# Side-chain changes in a minibinder for GroES

The target is the co-chaperonin GroES.

Target sequence: MAAEVKTVIKPLGDRVVVKRIEEEPKTKGGIVLPDTAKEKPQKGKVIAVGTGRVLENGQRVPLEVKEGDIVVFAKYGGTEIEIDGEEYVILSERDLLAVLQ

Starting minibinder: SRERREELMRIYNRANRFFLRKMEELGEEIERTMRKLERGEISAEEARRRIRDILDWGARLLEVQIEISEEVARQMAQ

All structures and effects described here come from computation, and none has been measured in an experiment.

## The helices opposite target residues E64, R94 and L97

The first variant makes the change L61M in helix 2 of the binder, and its predicted effect is neutral. Leucine and methionine both rest against the target's L97, although with methionine the binder's F18 loses its own contact there. One flexible hydrophobic side chain appears to serve about as well as another of similar size. The starting design remains the incumbent, the best design so far and the basis for the next variant.

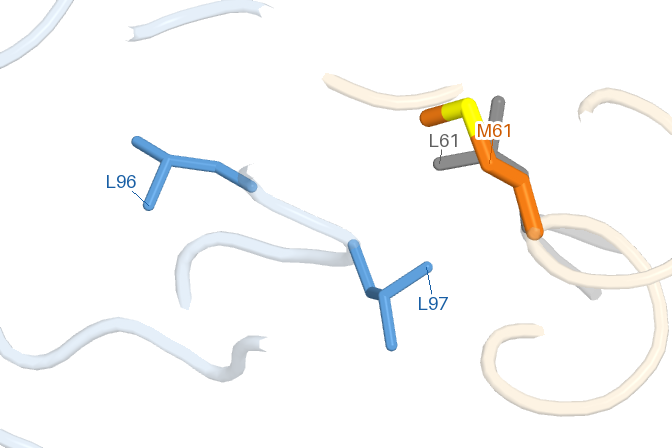
The binder's L61M change is shown with the old side chain in gray, the new one in orange, and target residues L96 and L97 in blue. These views use one predicted model apiece and draw its polar contacts as dashes; the discussion ignores those that don't recur across predictions.

Combining R21E in helix 1 with L61F is predicted to destabilize the complex greatly. In the incumbent, R21 forms a salt bridge with the target's E64, and L61 lies against the target's L97. The variant yields no reliable binding geometry, so its contacts cannot be read. Repulsion between glutamates and crowding by the aromatic ring are both plausible causes, but neither is tested alone. Both changes are dropped.

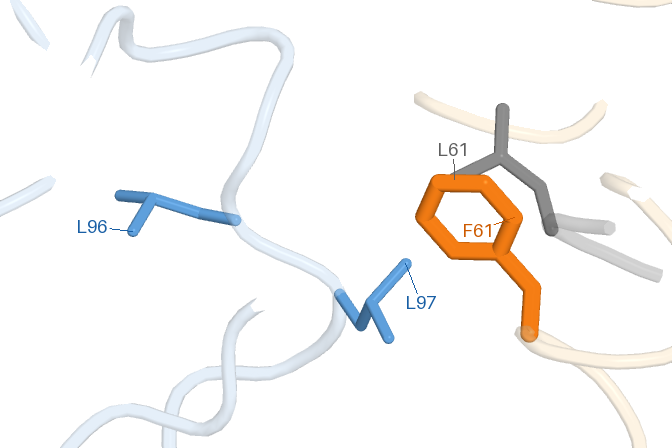
L61F is shown beside target residues L96 and L97.

E29K, in helix 1, is predicted to leave stability about the same. The glutamate only grazes the target's R94, and the lysine finds no lasting partner. So marginal a contact may explain why even a charge reversal is tolerated. The incumbent keeps E29.

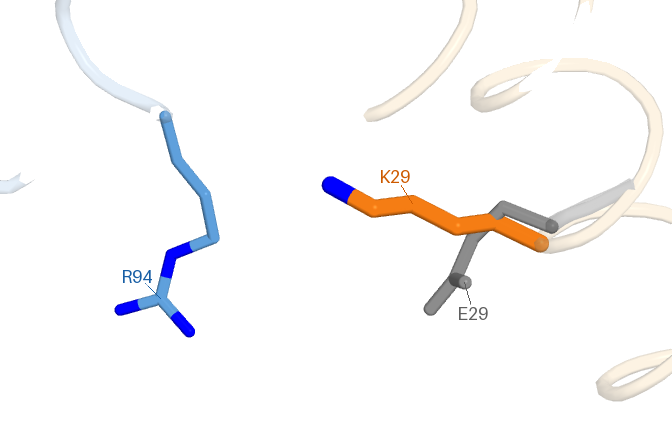
E29K is shown with the target's R94.

W57H, in helix 2, is predicted to stabilize the complex. Tryptophan lies against the target's A74, D95 and L97, whereas histidine settles against the target's R94. A smaller, more polar ring may be better suited to the charged surface that borders the hydrophobic patch. This variant becomes the incumbent, and H57 is carried forward.

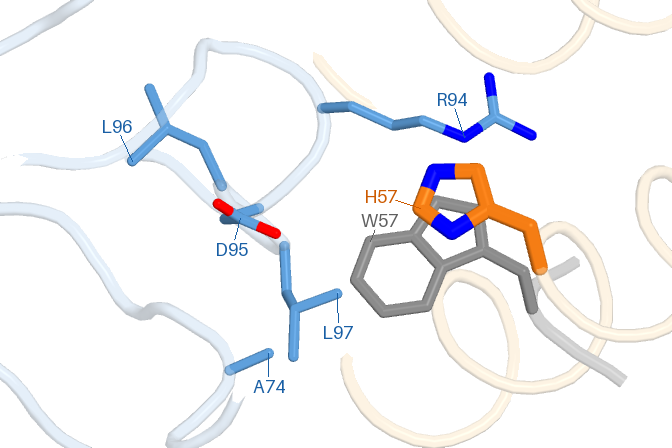
W57H is shown among target residues A74, R94, D95, L96 and L97.

## Along helix 1, from the target's C-terminus to its E56 loop

For R14Y, the predicted effect is strongly negative. The binder's arginine forms a salt bridge with the target's D69, leans on its V99 and donates a hydrogen bond to its backbone at Q101, despite the like charge of target K66 nearby. The tyrosine variant cannot be placed on the target with confidence. A rigid, neutral ring cannot replace the salt bridge and probably lacks arginine's ability to reach these partners together. R14 stays.

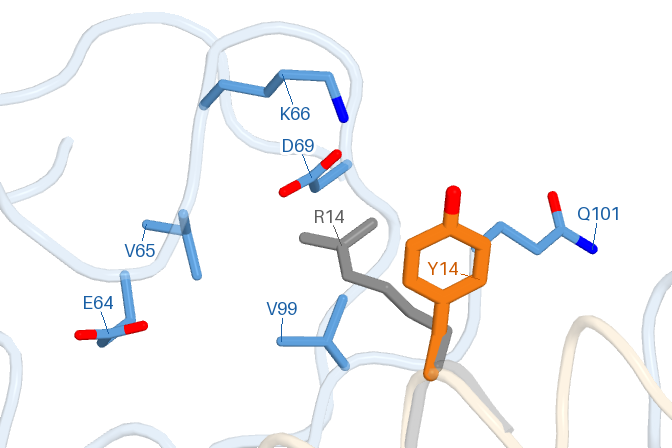
R14Y, with the variant laid onto the earlier design's pose, is shown near target residues K66, D69, V99 and Q101.

R32K has a neutral predicted effect. Where arginine only brushes the target's E56, lysine lies against it and forms a salt bridge. Elsewhere, the binder's R4 gains a hydrogen bond to the backbone of target G29. The added contacts do not explain the unchanged result, a reminder that a new salt bridge need not improve a design. The change is not retained.

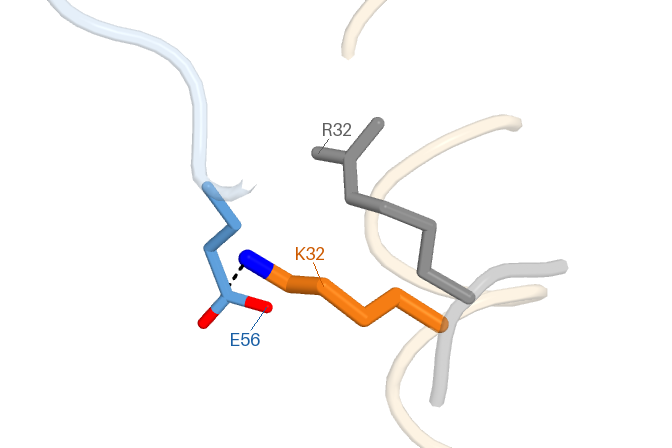
R32K is shown with the target's E56.

With I11M, the complex is predicted to be neither more nor less stable. Both side chains touch the target's I31 and L100, so methionine seems simply to take over the same hydrophobic role. The incumbent keeps its isoleucine.

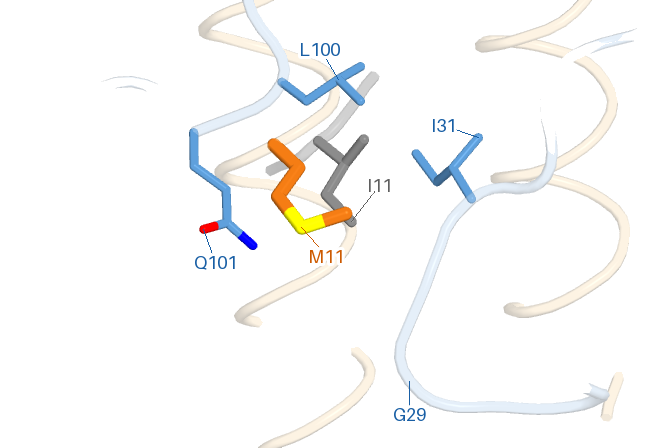
I11M is shown near target residues G29, I31, L100 and Q101.

## Helix 2 and the target loop around P34

The predicted effect of E67A is positive. Alanine preserves the contact that glutamate makes with the target's P34, and the binder's R4 gains a hydrogen bond to the backbone of target G29. That bond also appears in the neutral R32K variant, so it is unlikely to be the whole explanation. More plausibly, a small nonpolar side chain suits the proline ring better than a carboxylate, which is costly to shield from water. The new incumbent carries H57 and A67.

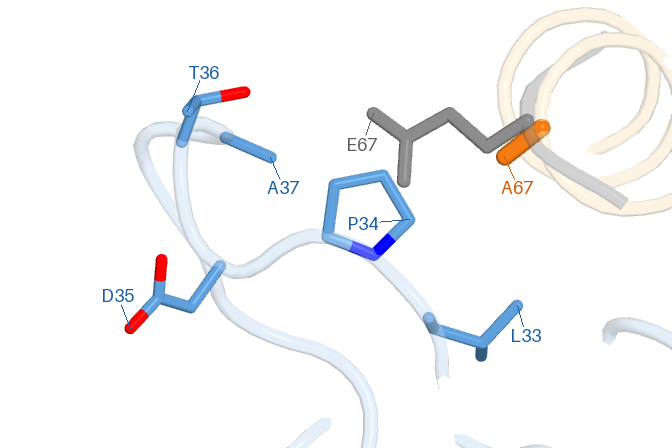
E67A is shown against the target loop from L33 to A37, including P34.

One helical turn farther along, E71D is predicted to make little difference to stability. Glutamate rests on the target's I31, while the shorter aspartate meets the target's V32 and hydrogen bonds to its backbone. This looks like an even trade between neighboring loop residues, and the incumbent keeps E71.

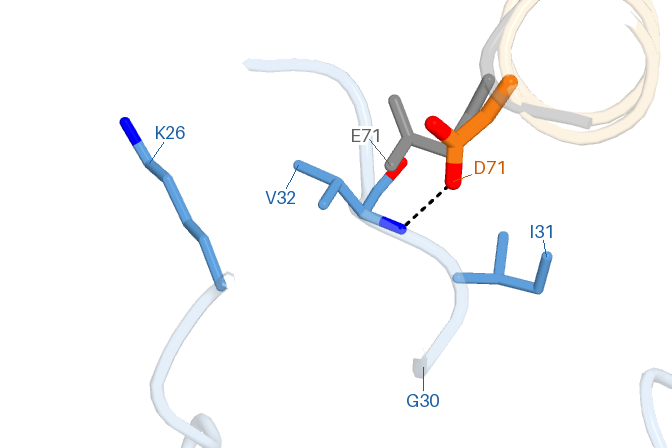
E71D is shown with target residues K26, G30, I31 and V32.

## The charged face of helix 1

Together, R14N and E25Q have a strongly negative predicted effect. The short asparagine makes no persistent contact, giving up arginine's interactions with the target's D69, V99 and Q101. Glutamine removes a like-charge pairing with target E64, but it also reduces the salt bridge with target R53 to a glancing contact. The binder's K22 loses its salt bridge with target E93 as well. The result agrees with R14Y in suggesting that the arginine matters, though the share due to E25Q is unknown. Neither change is kept.

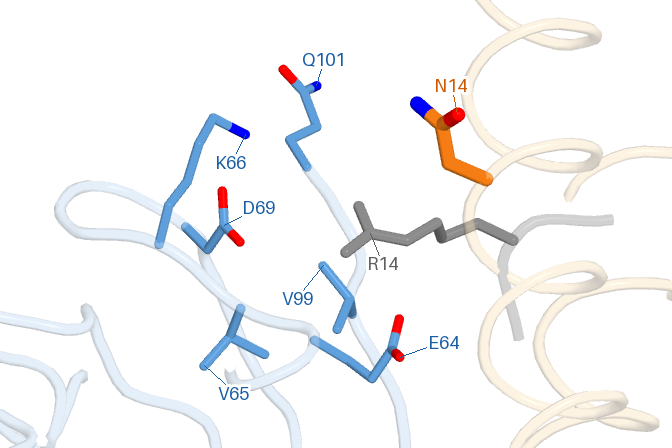
R14N is shown near target residues K66, D69, V99 and Q101.

## The edges of the interface

Q75H, near the end of helix 2, is neutral in its predicted effect. Glutamine skims the target's G30 and I31, and histidine forms a hydrogen bond to the backbone of that glycine. At the rim, such a bond may be worth little more than the bond to water that it replaces. The incumbent is unchanged.

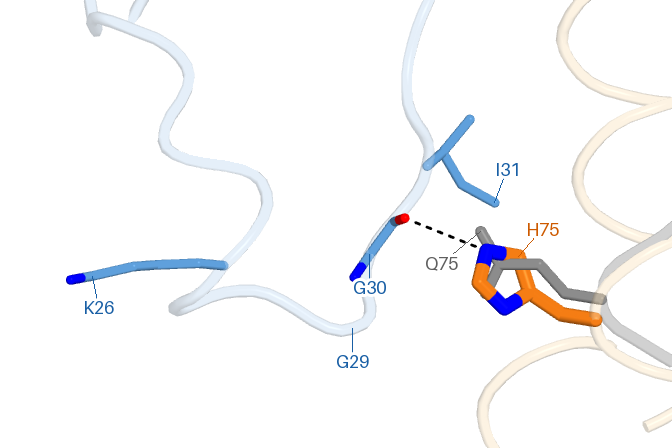
Q75H is shown beside target residues K26, G29, G30 and I31.

R32N, in helix 1, is predicted neither to stabilize nor to destabilize the complex. Arginine's faint contact with the target's E56 disappears, and asparagine establishes nothing in its place. Since neither tightening this contact with lysine nor losing it shifts the outcome, position 32 appears to contribute little. R32 remains.

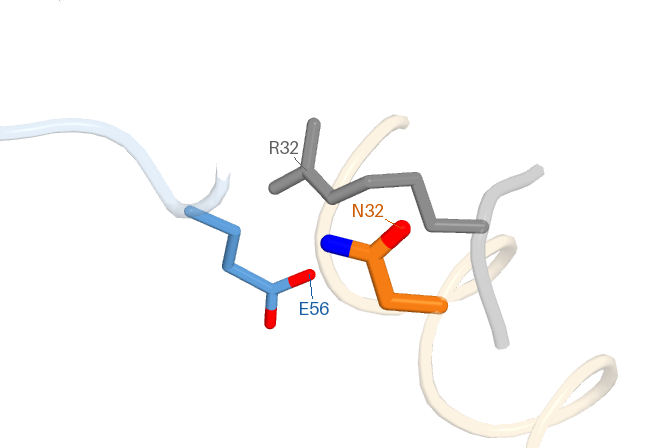
R32N is shown with the target's E56.

## Both helices against the target's C-terminal segment

The pair E25R and L61A is predicted to stabilize the complex. At binder position 25, glutamate pairs with the target's R53 but sits near its negatively charged E64. Arginine instead forms a salt bridge with target E93 and lies along target R53, a like-charge arrangement that flat guanidinium groups can tolerate. At position 61, alanine retains only a trace of leucine's contact with target L97.

Other contacts shift too. The binder's K22 exchanges its salt bridge with target E93 for hydrogen bonds to the target backbone at R94 and L96, and binder R35 pairs with target E56. The binder's I11 and F18 lose touch with target I31 and L97, respectively. The smaller residue at 61 may let the helices settle differently while R25 supplies a new anchor, but the credit cannot be divided. Both changes join H57 and A67 in the incumbent.

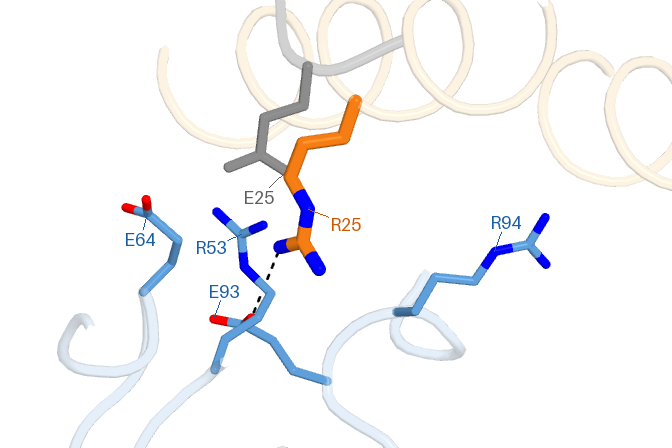
E25R is shown among target residues R53, E64, E93 and R94.

R4S combined with R14I, both in helix 1, has a negative predicted effect. Serine gives up the hydrogen bond to the backbone of target G29. Isoleucine still touches the target's V99 and Q101, but it can form neither the backbone hydrogen bond nor the salt bridge with target D69. Farther away, binder F18 regains target L97, binder H57 slips off target R94, and binder R74 no longer sits near the like charge of target K26. Nonpolar contact alone seems insufficient at position 14, although R4S may also contribute. The incumbent keeps both arginines.

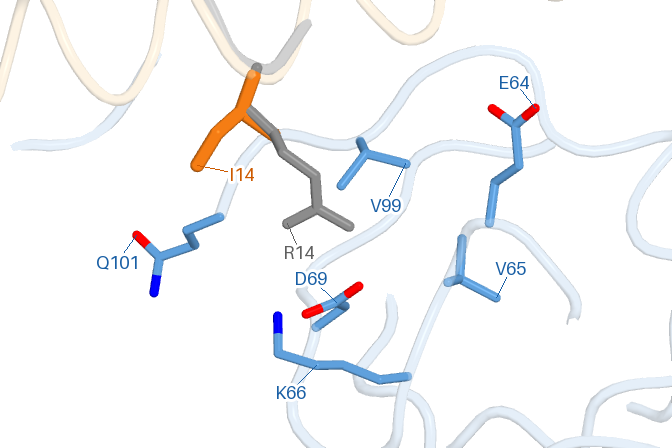
R14I is shown near target residues K66, D69, V99 and Q101.

A variant with R25K and A61L is predicted to destabilize the complex substantially. Lysine keeps the salt bridge with the target's E93 but no longer lies along its R53. The restored leucine meets target L97 again, as does binder F18. Among other shifts, binder K22 loses its hydrogen bond to the target backbone at R94 and gains one at E93. Regaining hydrophobic contacts is evidently not enough. Arginine's broad head group, alanine's small size or their combination may be what matters, and the incumbent retains R25 and A61.

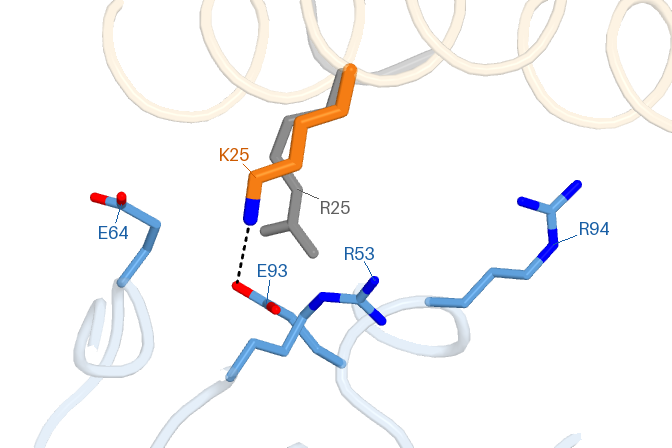
R25K is shown among target residues R53, E64, E93 and R94.

## Helix 2 and the target loop around I31

Made on the current incumbent, E71D again has a neutral predicted effect. This time aspartate keeps glutamate's contact with the target's I31 while also touching target V32 and hydrogen bonding to its backbone. The binder's I68 reaches target I31 too. These extra contacts bring no clear predicted gain, for reasons the structure does not reveal, and E71 stays.

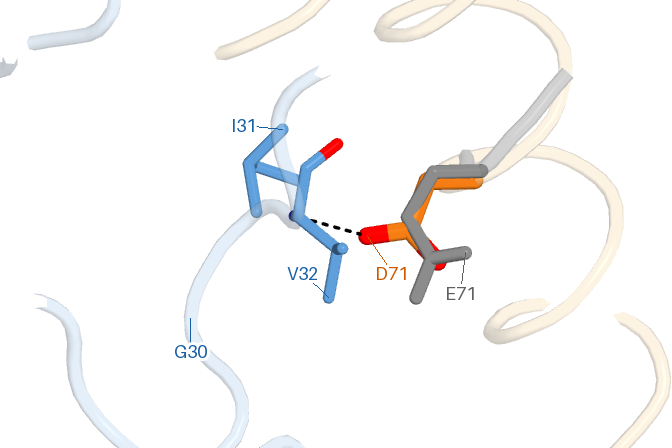
E71D is shown with target residues G30, I31 and V32.

## The interface as a whole

The best design overall carries E25R, W57H, L61A and E67A. Their combined predicted effect relative to the start is strongly positive, and the interface is modelled with confidence.

Final minibinder: SRERREELMRIYNRANRFFLRKMERLGEEIERTMRKLERGEISAEEARRRIRDILDHGARALEVQIAISEEVARQMAQ

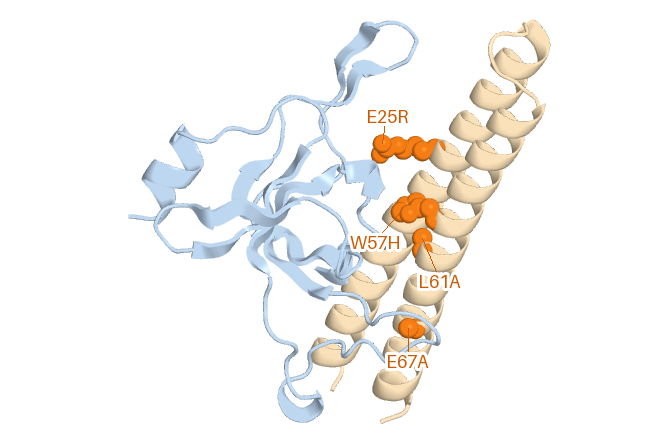
The whole final complex is shown with the target in pale blue, the binder in pale orange, and the side chains that differ from the start as orange spheres.

On helix 1, the predictions favor long, positively charged side chains around a hydrophobic contact. The clearest case is R14, which links the target's D69, V99 and Q101, and every variant that replaces it fares worse. Binder R21 pairs with target E64, R25 pairs with target E93, and K22 hydrogen bonds to the target backbone. Among them, F18 lies against the target's L96, A98 and V99. The roles of F18 and K22 rest on modelled contacts alone, since neither is varied.

On helix 2, the predictions favor modest size: histidine at 57 beside target R94 and D95, alanine at 67 against target P34, and alanine at 61 when accompanied by R25. The binder's V64 and I68, also unvaried, provide nonpolar contact with the target's V72, L97 and L100.

The predictions argue against removing R14, combining an acidic residue at 21 with an aromatic one at 61, or replacing R25 and A61 with lysine and leucine. Binder positions 11, 29, 32, 71 and 75 tolerate the changes tried but show no clear predicted benefit from them, even when a new hydrogen bond or salt bridge appears.